# Designing a minibinder against an AsnC family protein

The target is a putative transcriptional regulator of the AsnC family.

Target sequence: MGFELDDIDRGILHRLQDDARHTTAADIAGEVGVTANTVRNRIRRLEEAGVIAGYVPLIDYERTEKSMHMVVQCTVPIHERGEAAATALEIDGVVGVRELMTGDRNLRIDLVAADTDEITAIVSRLQRAGIDVGEEELLKAEYRQPFDHFGADTVEE

Starting binder: MNYTDLRIRVKIAHFFYLKLAEDPDADEKKKKAAKDGYEFARDLLEKMRETDDEEVKKNIEKYVKKAEKYYKKGDLDALAAEIKRVSKILNR

This is the structural model for those sequences.
């Protein structure tokens, strides 16, 4: 059973997806027609419920010294995905892990590295941890936008 | 070098060629080398799926080590020569 969102909650989520770092509660309050205190309380509630799972910067790794960003599709036994994800995150260069609801290719792991030797070292550590590395791709670019359903009712033009 | 490591290195070489091929300011020599390289890397990936031949793997390993070196130096002639050498071996 999911958390029930109202229009205020959806407006908050939409604005935070656009720019969580520089959007204030007052900014959102003016847009959704409530007080800043109401917005702050709603954000806290969304965080406590786990609807907002966290806040992190989006990093363009190509602009850093760790300029290779690779996504690896891996397989572990389905009941071991959570332990495998925790183990993978302990490896330097692993910056993200996603569990997928399937028996094959059920972990997706993001790696960052400065060169090929670092990439293969990370993959070797994953393999020694029992994670079966299957497919890999270098990430060229990533694009995001807020989910429109999380906004106020909008008349499409 | 195990199969996974070698596959990853070929894919990284493919990525470098794709970046070079997409450079709008590249001259015709650079564009041709990039096109030849990324087509070759694609063909290597298909070949690696098809064979466990140790001589083939050994030559692919030499190629990927040289390709990164030559790409970083901008030595497109050496890169093209290496592509031709390995292609000849793989087509035997």
């Amino acid at each position: 059973m999911g958390f029930e969102l109202d229009d205020i909650d959806r407006g908050i989520l939409h604005r935070l997806q656009d720019d969580a770092r520089h959007t204030t509660a007052a900014d959102i309050a003016g847009e959704v027609g409530v007080t800043a205190n109401t917005v702050r309380n709603r954000i806290r509630r969304l965080e406590e419920a786990g609807v907002i799972a966290g806040y992190v910067p989006l990093i363009d790794y190509e602009r850093t010294e760790k300029s290779m960003h690779m996504v690896v599709q891996c397989t572990v036994p389905i009941h071991e995905r959570g332990e495998a994800a925790a183990t993978a995150l302990e490896i330097d260069g692993v910056v993200g892990v996603r569990e997928l609801m399937t028996g094959d290719r059920n972990l997706r792991i993001d790696l960052v590295a400065a060169d090929t030797d670092e990439i293969t070292a990370i993959v070797s550590r994953l393999q020694r941890a029992g994670i079966d590395v299957g497919e890999e791709e270098l990430l060229k670019a990533e694009y995001r936008q807020p989910f429109d359903h999380f906004g106020a009712d909008t008349v499409e033009e | 070098m195990n199969y996974t490591d070698l596959r990853i290195r070929v894919k990284i070489a493919h990525f470098f060629y794709l970046k070079l091929a997409e450079d709008p300011d590249a001259d015709e020599k650079k564009k041709k080398a990039a096109k030849d390289g990324y087509e070759f890397a694609r063909d290597l990936l298909e070949k690696m799926r098809e064979t466990d031949d140790e001589e083939v793997k050994k030559n692919i390993e030499k190629y990927v080590k040289k390709a990164e070196k030559y790409y970083k130096k901008g030595d497109l002639d050496a890169l093209a020569a290496e592509i031709k050498r390995v292609s000849k071996i793989l087509n035997r």

Every structure and binding outcome described here is a computational prediction rather than a measurement.

## Step 1: D5L, I12A, M48R and L76M

On the binder's first helix, D5 touches target T120, and I12 lies against target M68, M70, T116, I119 and L138. Binder M48 and L76, in the second and fourth helices, make no steady target contact. Given these edits, the variant is expected to surpass the starting design in binding, and it becomes the incumbent, the design on which further edits are made.

L5 extends its reach to target V123, S124 and Q127, while A12 retains M68, T116 and I119. Wider nonpolar contact at 5 and less crowding at 12 may both help, but no edit is isolated.

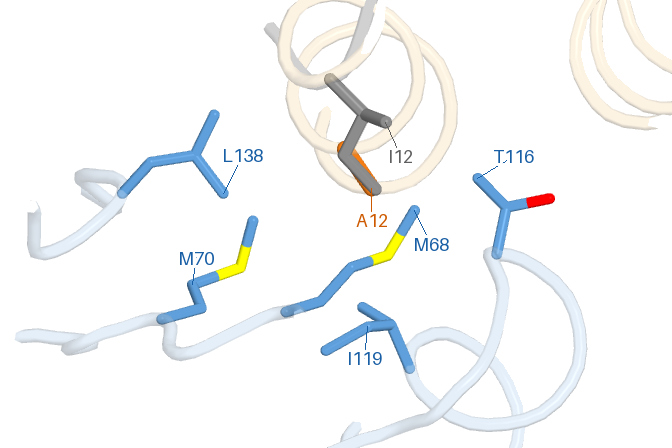
I12A beside target M68, M70, T116, I119 and L138, with the old side chain gray, the new one orange and target residues blue. Here and below, any dashes link polar atoms that lie close in one sampled model; some don't hold up in repeat predictions, and the text doesn't count them.

## Step 2: F15W

Binder F15, further along the first helix, rests against target S67, M68 and L138. Where F15W is made, predicted affinity climbs, and the edit is kept.

W15 has the same partners. Its larger ring probably covers this mostly nonpolar patch more fully.

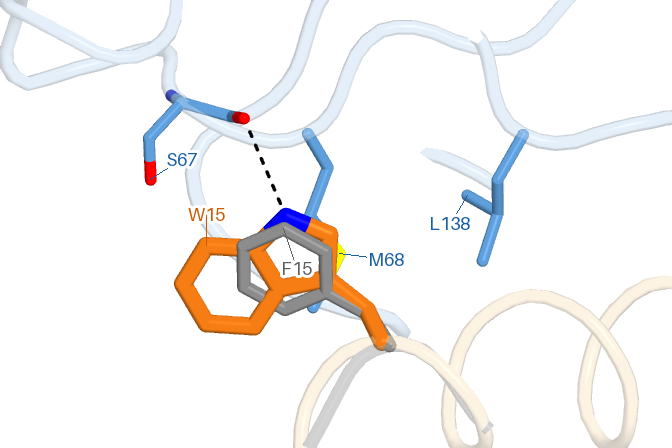
F15W with target S67, M68 and L138.

## Step 3: I8M and R9A

Binder I8 contacts target M70, V123 and E136. Its neighbor R9 touches target T116, forms a salt bridge with D117 and hydrogen-bonds to T120. Set against the incumbent, the variant's computed binding is far inferior.

M8 trades target M70 for V72, and A9 only grazes T116 and T120. Losing the arginine's polar bonds is a plausible cost, though the shifted packing may also matter.

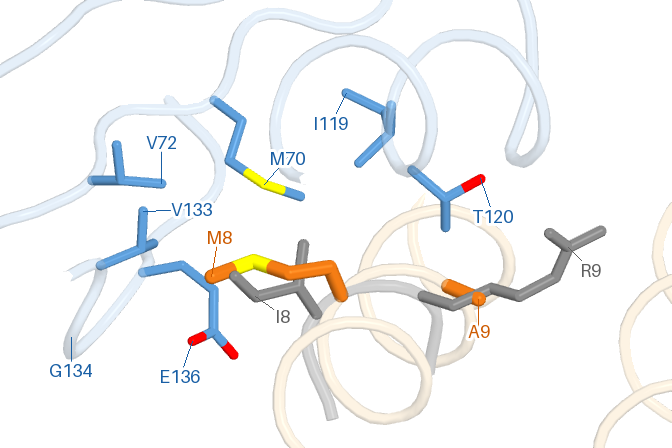
I8M and R9A among target residues including M70, V72, T120 and E136.

## Step 4: L5A, A13L, H14K and W15N

Binder L5 meets target V123, S124 and Q127, and W15 covers S67, M68 and L138. Binder A13 and H14 just brush target T116 and L138, respectively. The binder bearing these edits is predicted to stick far worse than the incumbent.

No reliable placement emerges, so its contacts are unknown. Shrinking two hydrophobic interface residues together is a likely cause.

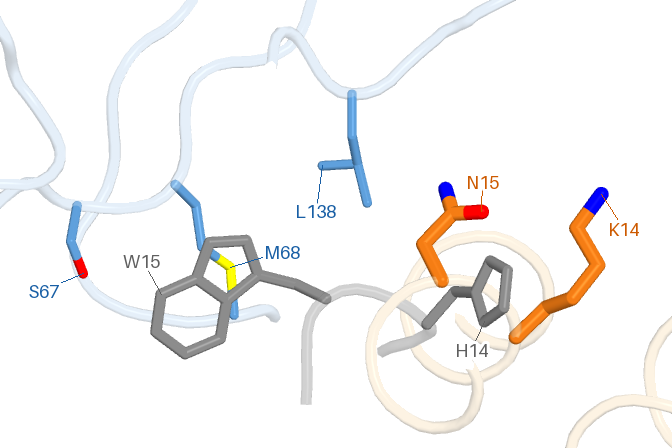
W15N and H14K near target S67, M68 and L138, with the variant laid onto the earlier design's pose.

## Step 5: R9P and K19I

Binder R9 engages target T116, D117 and T120, while K19, on the same helix, forms a salt bridge with target E62. Given these edits, the variant is expected to fall far short of the incumbent in binding.

Its position on the target is uncertain. Neither replacement can form a salt bridge, and proline may also distort the helix.

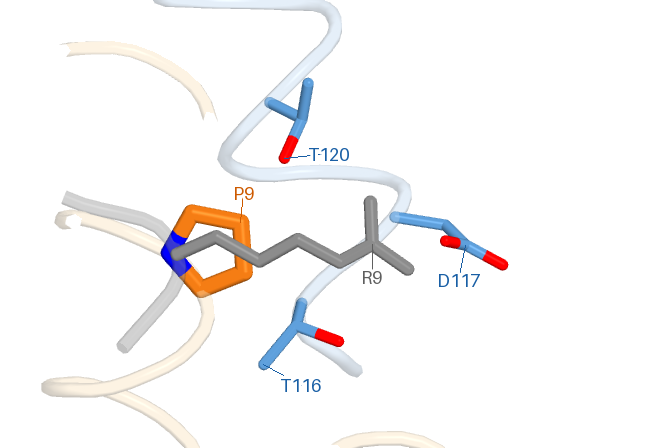
R9P with target T116, D117 and T120.

## Step 6: K11R and K47E

Binder K11 lies against M70 and E136 on the target's strands and pairs with E137. K47, in the binder's second helix, has no lasting target contact. Where these edits are made, modelled affinity drops sharply.

R11 keeps those partners, adding target L138 and a salt bridge with E136. Elsewhere, binder E68 exchanges one like-charged neighbor, target D117, for another, D115. These contacts do not explain the loss.

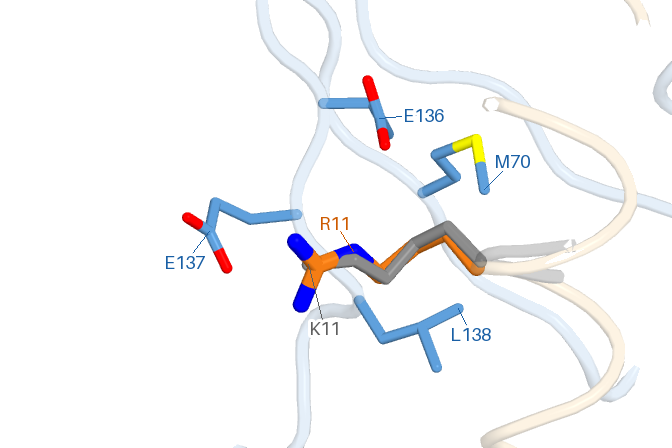
K11R with target M70, E136, E137 and L138.

## Step 7: R7H and W15P

Binder R7 hydrogen-bonds to the backbone of target G134 and pairs with E136; W15 covers target S67, M68 and L138. Compared with the incumbent, the variant's predicted binding is much inferior.

The binder cannot be placed with confidence. Histidine is shorter than arginine and mostly neutral, while proline removes the ring and strains a helix, so either could be responsible.

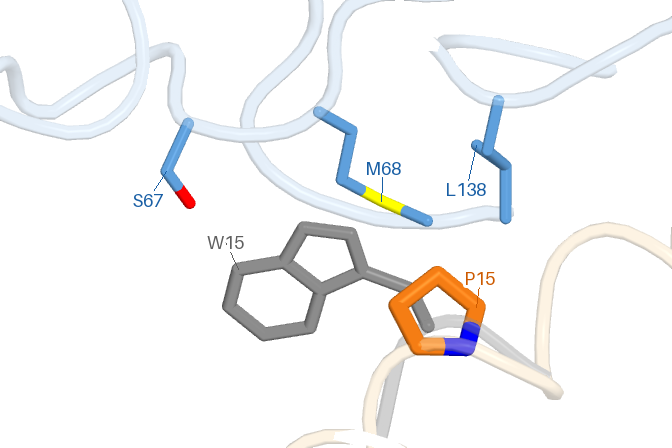
W15P with target S67, M68 and L138.

## Step 8: N2H and T4N

Binder N2, in the opening loop, hydrogen-bonds to target Q127, and T4, early in the first helix, touches target V133. The binder bearing these edits is expected to hold on far less well than the incumbent.

Neither new residue keeps a steady target contact, and binder L5 loses target S124. This suggests that the original pair helps seat the end of the helix.

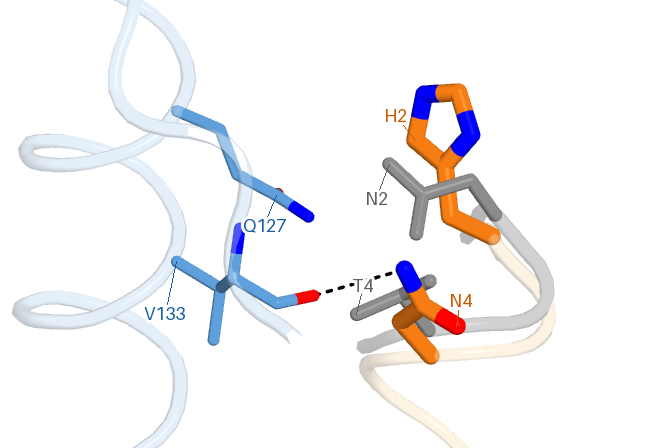
T4N and N2H with target Q127 and V133.

## Step 9: H14Q and W15F

Binder H14 skims target L138, which W15 contacts along with S67 and M68. Given these edits, the variant is expected to roughly equal the incumbent in binding, and neither is kept.

Q14 and F15 retain their predecessors' contacts. Since step 2 favors tryptophan, glutamine may be offsetting the smaller ring, as may new contacts elsewhere with target Q127 and T116.

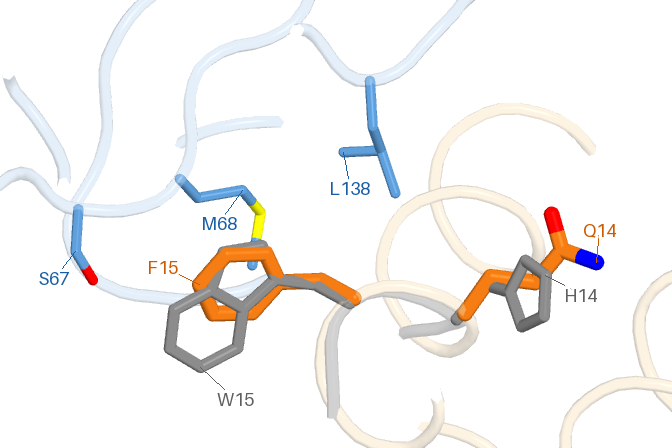
W15F and H14Q with target S67, M68 and L138.

## Step 10: H14Q and A21K

Binder H14 only just reaches target L138, and A21, later in the helix, has no steady target partner. Where these edits are made, computed affinity rises, and both pass into the incumbent.

Q14 now settles against target L138, binder T4 gains target Q127, and K21 stays off the interface. A benefit from glutamine would agree with step 9, but A21K could contribute too.

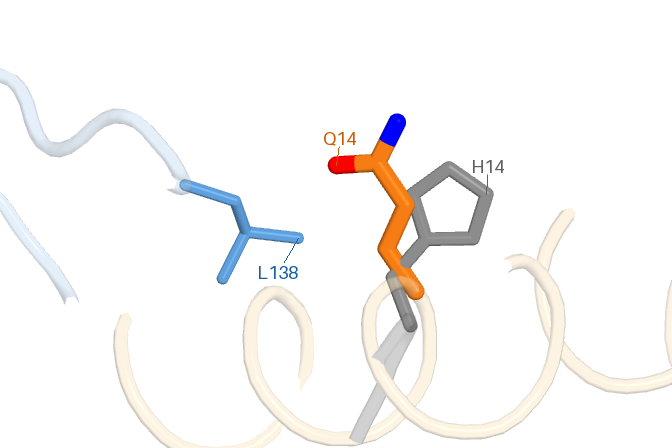
H14Q with target L138.

## Step 11: A12V and W15Y

Binder A12 sits against target M68 and T116. W15, besides covering its patch, now hydrogen-bonds to the backbone of target S67. Set against the incumbent, this variant's modelled binding is far inferior.

V12 keeps alanine's partners, while Y15 retains target M68 and L138 but loses S67. Crowding at 12 and poorer coverage at 15 are both possible causes.

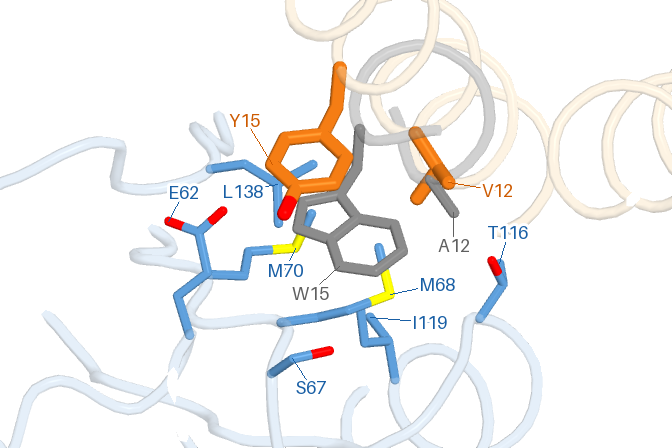
W15Y and A12V among target residues including S67, M68, T116 and L138.

## Step 12: N2D, W15Q, K19F and E68A

Binder N2 bonds to target Q127, W15 covers S67, M68 and L138, and K19 pairs with E62. E68, in the binder's third helix, touches target T116 near the like-charged D117. The edited binder is predicted to stick much worse than the incumbent.

D2 and Q15 preserve the hydrogen bonds, F19 touches target E62 without a salt bridge, and A68 scarcely reaches T116. Losing the tryptophan ring and the charge pair may outweigh any relief from repulsion.

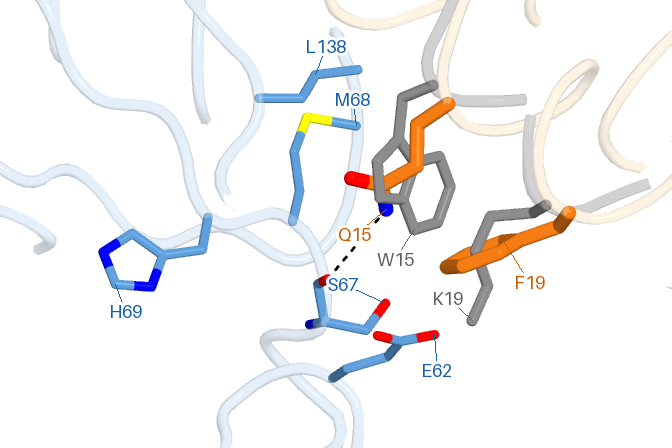
W15Q and K19F with target E62, S67, M68, H69 and L138.

## Step 13: A12G

The methyl group of binder A12 meets target M68 and T116. Given A12G, the variant is expected to bind about as well as the incumbent, so alanine stays.

G12 makes only glancing contact with both, and binder W15 loses its hydrogen bond to target S67. Apparently, filling the space at 12 matters little.

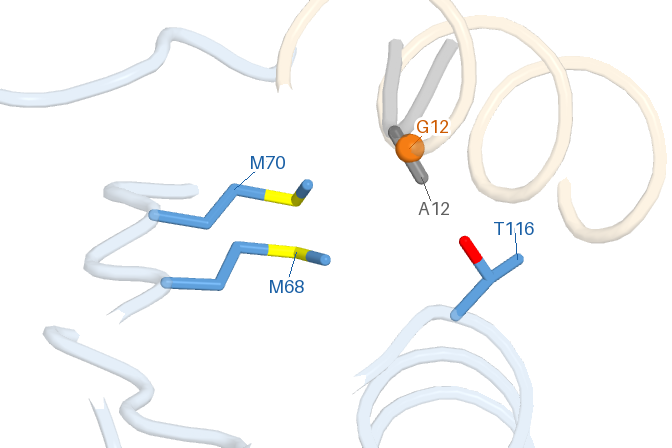
A12G with target M68, M70 and T116.

## Step 14: W15Q and K19L

Binder W15 lies over target S67, M68 and L138, and K19 pairs with target E62. Where these edits are made, predicted affinity falls steeply.

Q15 still bonds to the target's S67 backbone and touches M68 and L138, but L19 hardly reaches E62, and binder Q14 loses L138. As in step 12, the hydrogen bond seems insufficient once the ring and the salt bridge are both gone.

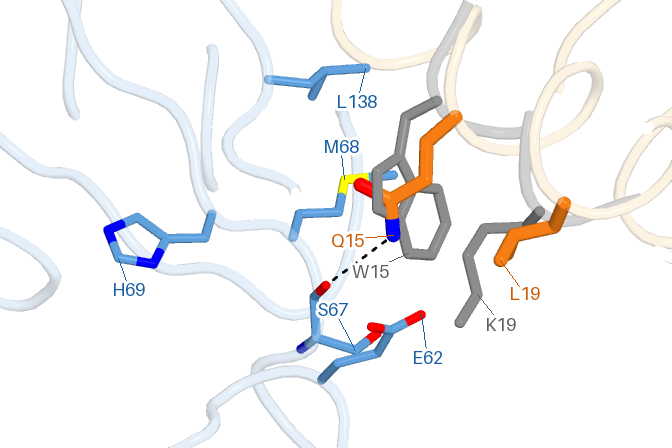
W15Q and K19L with target E62, S67, M68, H69 and L138.

## Step 15: L5V and W15R

Binder L5 spans T120, V123 and S124 on a target helix, and W15 covers target S67, M68 and L138. Next to the incumbent, the variant's computed binding is greatly inferior.

V5 reaches only target T120. R15 forms a salt bridge with target E62, hydrogen-bonds to S67 and touches M68 and L138. The added polar bonds apparently cannot repay the hydrophobic surface lost across the two positions.

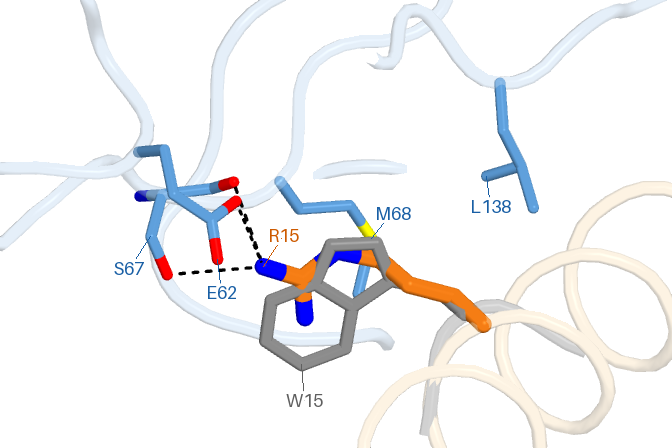
W15R with target E62, S67, M68 and L138.

## Step 16: I8V

Binder I8 nestles among target M70, I119, V123 and E136. The binder bearing I8V is predicted to stick about as well as the incumbent, which keeps isoleucine.

V8 exchanges target E136 for T120 but retains the hydrophobic partners, which probably explains the tolerance.

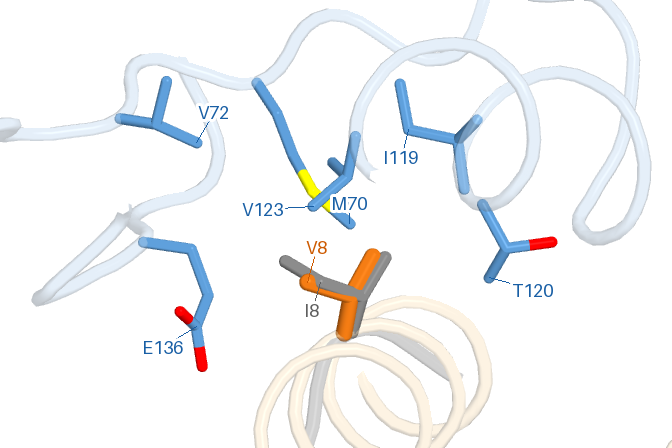
I8V with target M70, V72, I119, T120, V123 and E136.

## Step 17: A12V

Binder A12, which faces target M68 and T116, now becomes valine with no accompanying edit. Given A12V, the variant is expected to fall far below the incumbent in binding.

V12 touches the same residues, while binder W15 loses its bond to target S67. That bond also disappears harmlessly in steps 13 and 16, so a likelier cause is that branched valine fits poorly where the helix approaches the target closely. This edit alone could account for step 11.

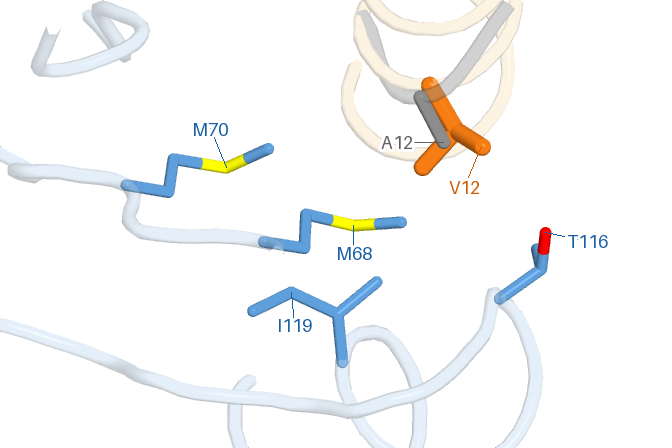
A12V with target M68, M70, T116 and I119.

## Step 18: L79I and I83R

L79 and I83 lie in the binder's fourth helix, without steady target contacts. Where these edits are made, predicted affinity climbs, and both are kept.

Neither new residue engages the target, and binder R9 loses some packing against target T120. The contacts do not explain the gain; an indirect effect through the binder's fold is possible.

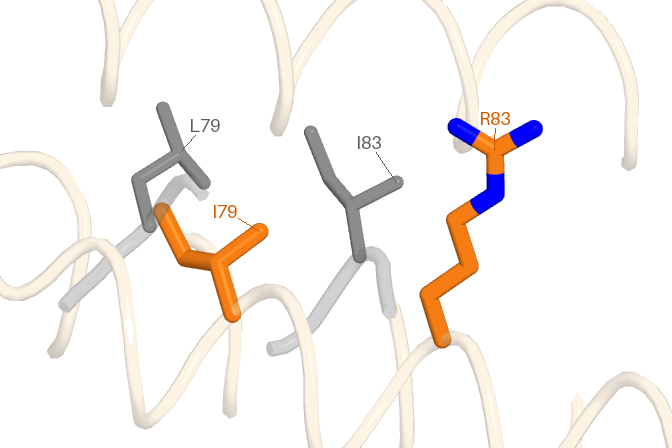
L79I and I83R, with no target residue close enough to be drawn.

## The resulting design

The step 18 variant is the best overall. It carries D5L, I12A, H14Q, F15W, A21K, M48R, L76M, L79I and I83R, has a confidently modelled interface, and is predicted to bind far better than the starting design.

Final binder: MNYTLLRIRVKAAQWFYLKLKEDPDADEKKKKAAKDGYEFARDLLEKRRETDDEEVKKNIEKYVKKAEKYYKKGDMDAIAAERKRVSKILNR

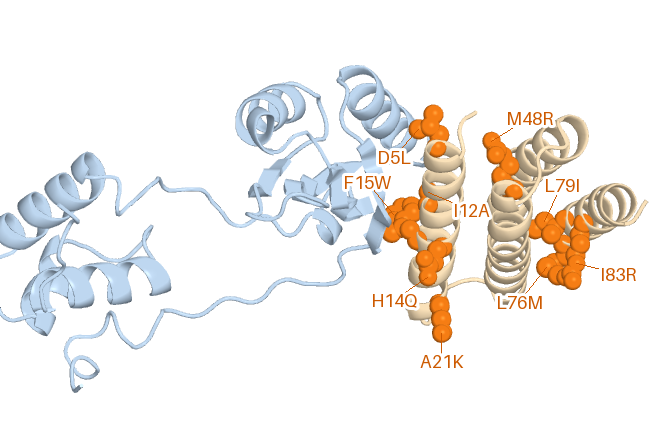
The final complex, with the target pale blue, the binder pale orange and side chains that differ from the start as orange spheres.

## What this target wants from a binder

The predictions favor an interface carried by the binder's first helix, with a nonpolar face at positions 5, 8, 12 and 15. Leucine at 5 spans target T120, V123 and S124, although it is never tested alone. Isoleucine or valine at 8 suits target M70, I119 and V123. Position 12 is best kept small, as alanine or glycine. At 15, tryptophan is preferred over phenylalanine against target S67, M68 and L138.

Around this face, the favored designs keep polar partners: binder N2 and T4 by target Q127, R7 by E136, R9 by D117, and K19 near E62 and S67. The best also has binder K11 and Q14 against the target strand bearing L138.

The clearest thing to avoid is valine at 12. The predictions also disfavor proline in the first helix, smaller residues at 5, nonaromatic residues at 15, and replacing binder N2, T4, R7, R9, K11 or K19, though this evidence comes from combined edits. Extra salt bridges do not guarantee better predicted binding, and positions away from the interface can still improve it.